A glutamate on a loop just past a helix, with an arginine two positions along, marks this site on the molybdopterin synthase sulfur carrier subunit from unclassified Chloroflexota. The binder is an antibody Fv. All structures and binding effects here are computed, and none has been tested experimentally.

Target sequence: MIVHVRLHTTLRKETPQGVIDRLDLELEPGATVAEVLARLEIRPRGGSVLMAVNGKLVKGDHGLDDGDELRLVPSVSGG

Starting design: VH: EVQLVQSGAEVKKPGSSVKVSCKASGGSISDFSVNWVRQAPGQGLEWMGGIDPYYNIANYAQKFQGRVTITADESTSTAYMELSSLRSEDTAVYFCARLNEELGFALDIWGQGTMVTVSS VL: QSVLTQPPSASGTPGLRVTISCSGSSSRTENMSMNWYQHLPGTAPKLLIHSNSERPSGVPDRFSGSKSGTSASLAISGLQSEDEADYYCAALDIIRNRVVFGGGTKLTVL

The two are predicted to dock like this:
Amino acid sequence: MIVHVRLHTTLRKETPQGVIDRLDLELEPGATVAEVLARLEIRPRGGSVLMAVNGKLVKGDHGLDDGDELRLVPSVSGG
Amino acid sequence: EVQLVQSGAEVKKPGSSVKVSCKASGGSISDFSVNWVRQAPGQGLEWMGGIDPYYNIANYAQKFQGRVTITADESTSTAYMELSSLRSEDTAVYFCARLNEELGFALDIWGQGTMVTVSS
Amino acid sequence: QSVLTQPPSASGTPGLRVTISCSGSSSRTENMSMNWYQHLPGTAPKLLIHSNSERPSGVPDRFSGSKSGTSASLAISGLQSEDEADYYCAALDIIRNRVVFGGGTKLTVL
């Protein structure tokens, strides 16, 4: 299945070809948001990442479907 | 500095399994994904799969799907690769390596390698 | 069928320049960050170039990398006898979640 990932602010990837702020990833059926985070090497610690699937906030264990749009936004924390 | 130290050489019979360990020192394996690469005699480097220990999520090269299992134990900072149904073609040196996203997703730190010999 | 194709061998003369090519087999290799590894038999591979052209700390500046479209190149200037090794181009295909290696190039220094 294909998931459309959008990366915001500091989660965007700088490459020699430019800044990557979106990716279409191939995933196995039943894949979760955590699998996308793992593939992108995003490991939140004290700071967090907000995750939205089709405009709805979710957690890492949320199952993905073909054609879903996943937005990843770093949490602005006072911490 | 992170170092990866692998288990020692093994001699195995066809049809058996081997489990190679890869221990991180100077850091936690929860901070990076661990990938497994082998080289058979006279052959090139071949990626087998990897694991993200933070999420406990593994992925495998299609060639090894169903025969390879990659796991991690965060408490010992150790990753494992188990290859089953061994054949003579599996004779190779097996490496673990750290994938570093900041370095273009390169494998920047490698274990010393583990020789696995499959013979009758 | 490697996605990344390298010549199986190359040779160079001490003090001169040699270039090792790495060609992608499809348009999707155009967007990959290319890495290069030096591998001396009996040792672990060593990261030589990352992100198409960047040298990690401790790699001499006589090693350089470049990439244009689906084609990448490793160049070694001031060739030395210790540069005799196997060289691999490689990349992470993040879309398909796999590490891809070229077939390797055995460099002989004559």

H: and L: mark the antibody's heavy and light chains, each numbered sequentially, and unprefixed residues belong to the target. The heavy chain meets that glutamate, Glu41, along with Arg43 and the helix, while the light chain reaches Pro16, Glu26 and Arg39. Each variant is built on and compared with the baseline, the best design so far.

Q: H:Ser33 grazes Glu41 and Arg43, L:Asn97 rests on Arg39, and H:Tyr55 lies against Ala34, Leu37 and Ala38 while hydrogen bonding to the Ile42 backbone. What does H:S33Y + H:Y55M + L:N97W do?

A: It is predicted to be strongly deleterious, and no reliable pose emerges. Methionine cannot reproduce the tyrosine's hydrogen bond, and the new rings may crowd the interface, but their effects cannot be separated.

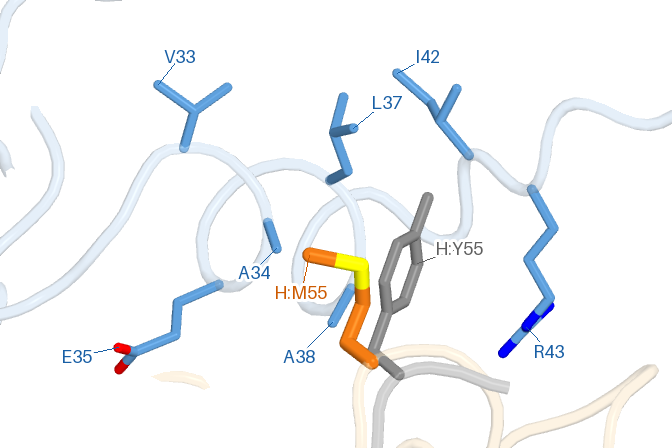
H:Y55M, laid onto the earlier pose near Ala34, Leu37, Ala38 and Ile42, with the old side chain gray, the new one orange and the target blue. Only one of the repeated predictions is pictured each time, with dashes for its possible hydrogen bonds; some don't hold up in repeat predictions, and the text doesn't count them.

Q: H:Phe32 brushes Arg43, H:Ile57 sits on Ala34 and Glu35, and H:Phe105 leans on Glu41. How does H:F32Y + H:I57M + H:F105K fare?

A: It is a poorer predicted binder, with an uncertain placement. Lysine might seem suited to Glu41, but losing the ring's packing could cost more than the charge returns.

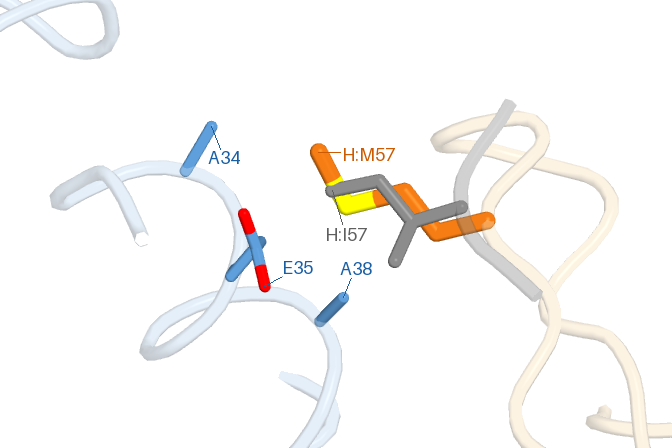
H:I57M beside Ala34, Glu35 and Ala38.

Q: What if those helix and Glu41 contacts turn polar, and L:Ser51 at the edge of Pro16 grows, in H:I57Q + H:F105D + L:S51F?

A: Predicted binding diminishes sharply, leaving no dependable pose. Aspartate could repel Glu41, though any of the replacements may be responsible.

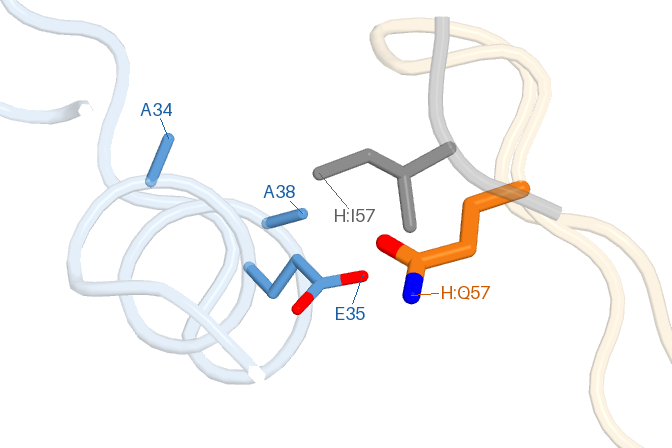
H:I57Q beside Ala34, Glu35 and Ala38.

Q: L:Asn31 only skims Gln17. What happens when it changes along with H:Ser33, near Glu41, and L:Asn97, on Arg39, in H:S33G + L:N31H + L:N97I?

A: The combination is predicted to be very damaging. Without a trustworthy pose, contacts cannot explain why.

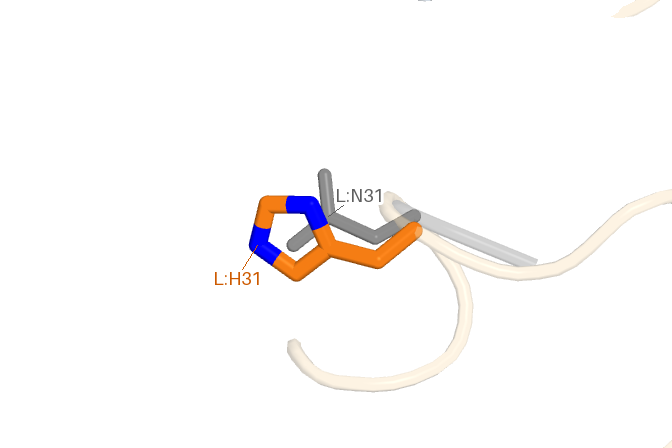
L:N31H, laid onto the earlier pose, with no target residue close enough to draw.

Q: What does L:S51F do alone, given how lightly the serine touches Pro16?

A: It is predicted to diminish binding greatly, and the complex cannot be placed with confidence. Rings often stack well on proline, but this position probably lacks room. This replacement could account for much of the earlier loss with H:I57Q + H:F105D.

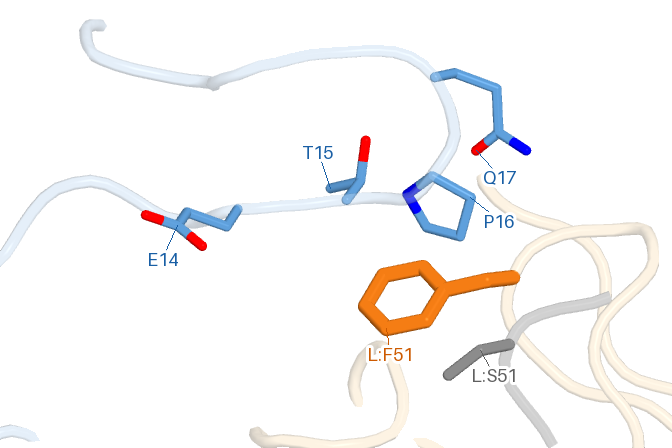
L:S51F beside Glu14, Thr15, Pro16 and Gln17.

Q: L:Asn97 packs against Arg39. What follows from removing its side chain with L:N97G?

A: The replacement is predicted to be beneficial and enters the baseline. Glycine hardly touches Arg39, while H:Tyr54 gains packing on Pro44. Extra room or backbone freedom may help the antibody settle, consistent with the losses in variants carrying tryptophan or isoleucine here.

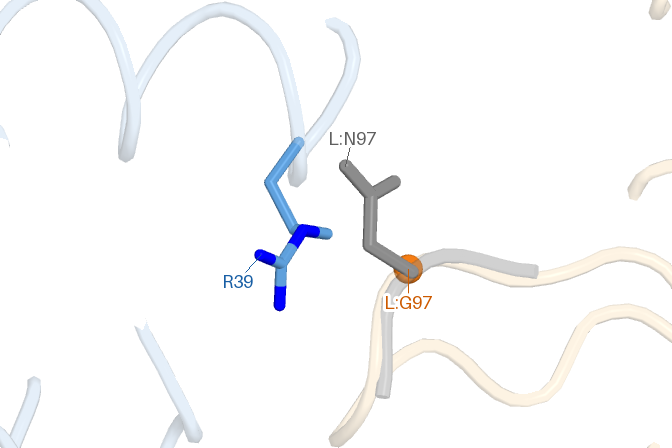
L:N97G beside Arg39.

Q: H:Tyr54 now covers Arg43 and Pro44, H:Leu99 contacts Glu41, and L:Ser51 borders Pro16. What about H:Y54D + H:L99Y + L:S51W?

A: This is a much poorer predicted binder, with no credible pose. Aspartate gives up the ring's broad surface, and tryptophan probably repeats the crowding suspected for phenylalanine at L:51.

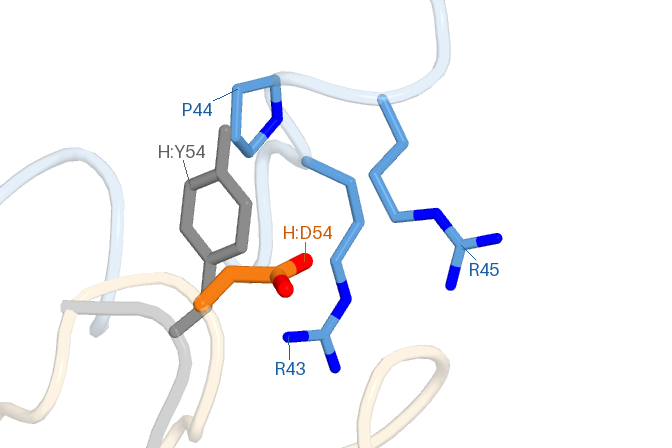
H:Y54D beside Arg43, Pro44 and Arg45.

Q: L:Arg96 lies along Glu26 and forms a salt bridge with it. What is the effect of L:R96E?

A: It is predicted to be severely deleterious. No pose is reliable, but the likely cause is that an attractive charge pair becomes a repulsive one.

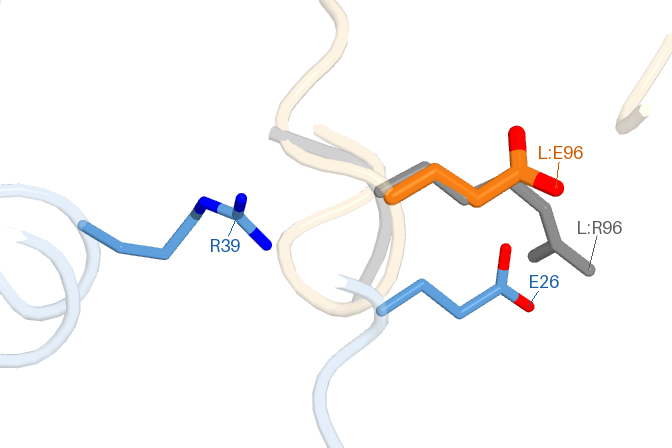
L:R96E beside Glu26 and Arg39.

Q: H:Glu101 forms a salt bridge with Lys13 and presses on Glu41, L:Asn31 skims Gln17, and L:Val99 has no lasting target contact. How does H:E101D + L:N31Q + L:V99W compare?

A: It is predicted to boost binding, and all three replacements carry forward. Aspartate keeps both contacts, although its charge lies close to Glu41, and H:Ser33 gains a hydrogen bond to Arg43. L:Gln31 remains marginal and L:Trp99 makes no steady contact, so the source of the gain is unclear.

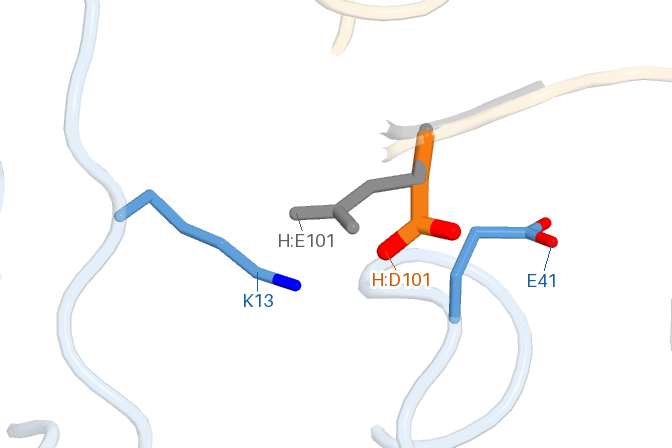
H:E101D beside Lys13 and Glu41.

Q: In this baseline, L:Ser51 packs against Pro16. What does L:S51L bring?

A: Predicted binding diminishes. Leucine still rests on Pro16 but adds no new partner. Together with the aromatic replacements, this suggests that the position suits a small side chain.

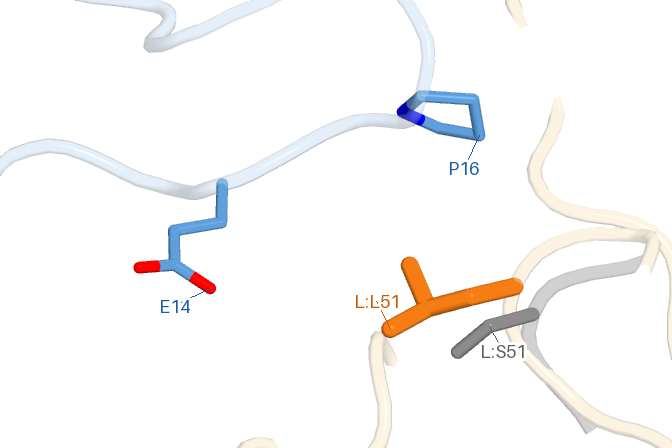
L:S51L beside Glu14 and Pro16.

Q: L:Arg28 has no steady partner, L:Ser33 grazes Thr15, Pro16 and Gln17, and L:Arg96 pairs with Glu26. What comes of L:R28H + L:S33V + L:R96K?

A: The set is predicted to be neutral, so the baseline stands. Valine packs on Thr15 and Pro16, and the backbones of L:Glu30 and L:Met32 hydrogen bond to Gln17, without net benefit. Lysine preserves the salt bridge, suggesting that either positive side chain can serve Glu26.

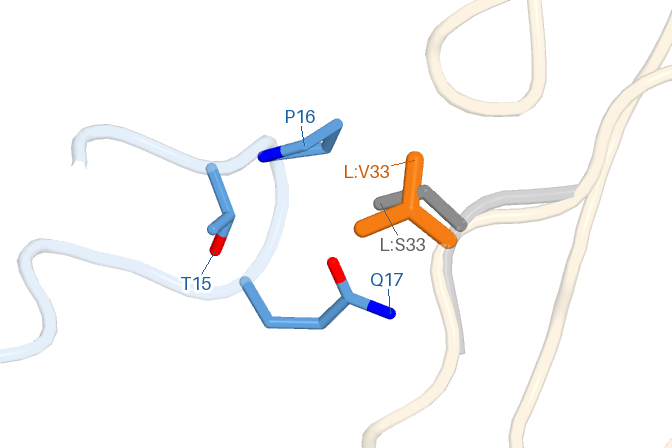
L:S33V beside Thr15, Pro16 and Gln17.

Q: H:Phe32 makes only glancing contact with Arg43. Does the larger ring of H:F32W matter?

A: It is predicted to be tolerated, with little change, and is not kept. Tryptophan merely brushes Glu41 and Arg43, so this position seems peripheral.

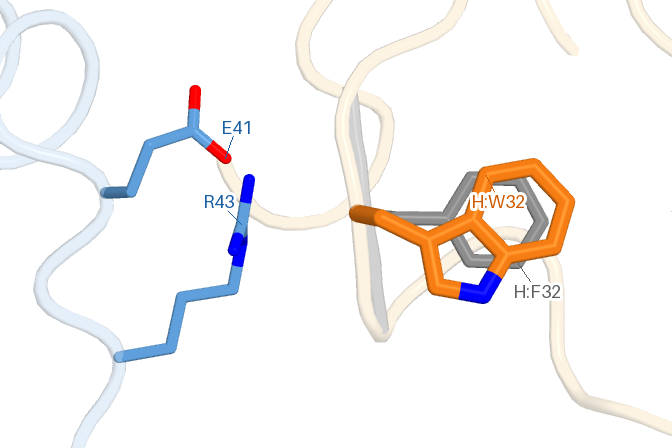
H:F32W beside Glu41 and Arg43.

Q: H:Ser33 hydrogen bonds to Glu41 and Arg43, and L:Met32 skims Gln17. H:Asp52 touches Ala38 and forms a salt bridge with Arg43, but lies near Glu41. What does H:S33K + H:D52S + L:M32Q do?

A: It is predicted to be advantageous and becomes the baseline. H:Lys33 packs on Glu41 and hydrogen bonds to it through the backbone, H:Ser52 keeps the Ala38 contact, and L:Gln32 stays marginal. New packing joins H:Tyr55 to Arg43, H:Ile57 to Ala38 and H:Phe105 to Leu40. A more positive surface near Glu41 may outweigh the lost salt bridge, though no replacement is isolated.

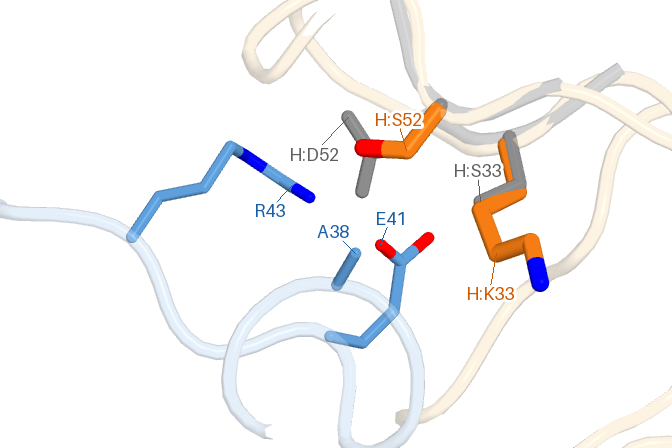
H:S33K + H:D52S beside Ala38, Glu41 and Arg43.

Q: L:Ser33 now hydrogen bonds to Gln17, and L:Arg96 still pairs with Glu26. L:Ile95 packs on Asp24 and Leu25, its backbone bonding to Glu26 and Arg39. How does L:S33A + L:I95T + L:R96S fare?

A: It is predicted to be deleterious. Threonine keeps the backbone bonds but packs on Glu26 instead, alanine loses Gln17, and L:Ser51 slips off Pro16. L:Ser96 cannot form the salt bridge, and a new one between L:Arg28 and Glu26 apparently fails to make up for these losses.

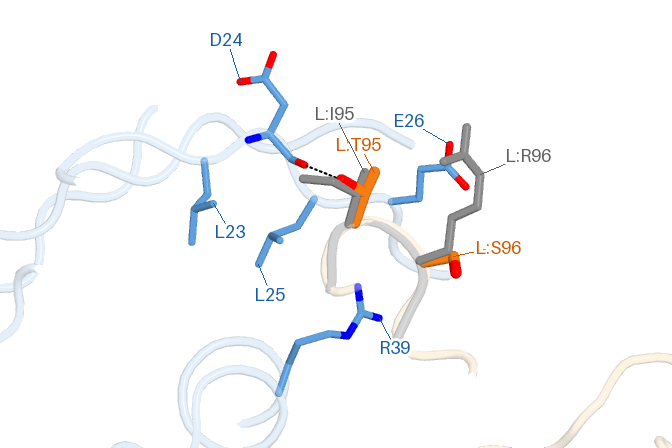
L:I95T + L:R96S beside Asp24, Leu25, Glu26 and Arg39.

Q: H:Lys33 rests on Glu41, L:Ser33 bonds to Gln17, and L:Ile95 covers Asp24 and Leu25. What about H:K33S + L:S33D + L:I95T?

A: This is a poorer predicted binder. H:Ser33 hydrogen bonds to Glu41 and threonine to the Asp24 backbone, but both lose their predecessors' packing. L:Asp33 only grazes Gln17, H:Tyr55 leaves Arg43, and L:Asn52 leaves Pro16. The added hydrogen bonds seem insufficient to replace what is lost.

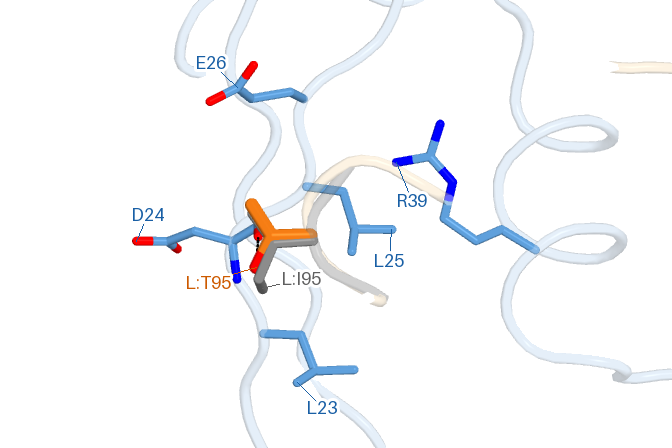
L:I95T beside Asp24, Leu25, Glu26 and Arg39.

Q: H:Lys33 lies against Glu41, with Arg43 nearby. What does reversing its charge with H:K33D do?

A: It is predicted to diminish binding drastically. Aspartate forms a salt bridge with Arg43, H:Asp31 forms one with Arg45, and H:Tyr54 bonds to the Pro44 backbone. However, the new charge sits near Glu41, and the packing gained earlier by H:Tyr55, H:Ile57 and H:Phe105 disappears. Repulsion from Glu41 probably outweighs the attraction to Arg43.

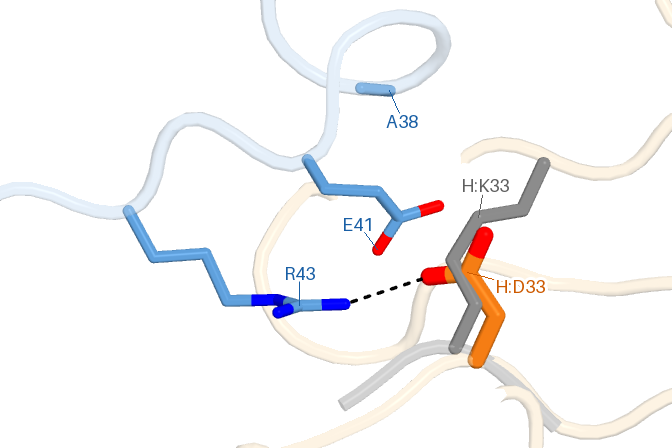
H:K33D beside Ala38, Glu41 and Arg43.

The best design overall therefore carries H:S33K + H:D52S + H:E101D + L:N31Q + L:M32Q + L:N97G + L:V99W. It is a far better predicted binder than the start, and its interface is modelled with confidence.

Final design: VH: EVQLVQSGAEVKKPGSSVKVSCKASGGSISDFKVNWVRQAPGQGLEWMGGISPYYNIANYAQKFQGRVTITADESTSTAYMELSSLRSEDTAVYFCARLNDELGFALDIWGQGTMVTVSS VL: QSVLTQPPSASGTPGLRVTISCSGSSSRTEQQSMNWYQHLPGTAPKLLIHSNSERPSGVPDRFSGSKSGTSASLAISGLQSEDEADYYCAALDIIRGRWVFGGGTKLTVL

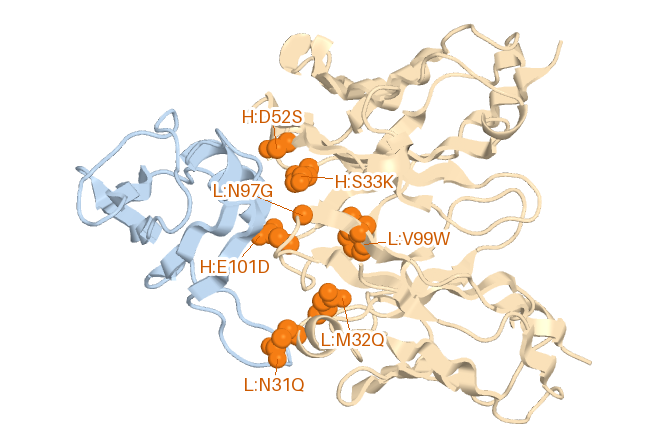
The whole final complex, with the target pale blue, the binder pale orange and the changed side chains as orange spheres.

Around Glu41, the predictions favor lysine at H:33 and a small neutral residue at H:52, with an acid at H:101 reaching Lys13. The best model covers the helix and following loop with H:Tyr54, H:Tyr55, H:Ile57 and H:Phe105, although these were only replaced in combinations.

On the light chain, the predictions favor a positive side chain at L:96 for Glu26, glycine at L:97 beside Arg39, and a small serine at L:51 against Pro16. The backbones of L:Ile94 and L:Ile95 hold Arg39, and their nonpolar side chains cover Leu40 and the strand at Asp24 and Leu25. The clearest things to avoid, by these predictions, are bulk at L:51 and negative charge at H:33 or L:96, even when that charge finds an arginine to pair with.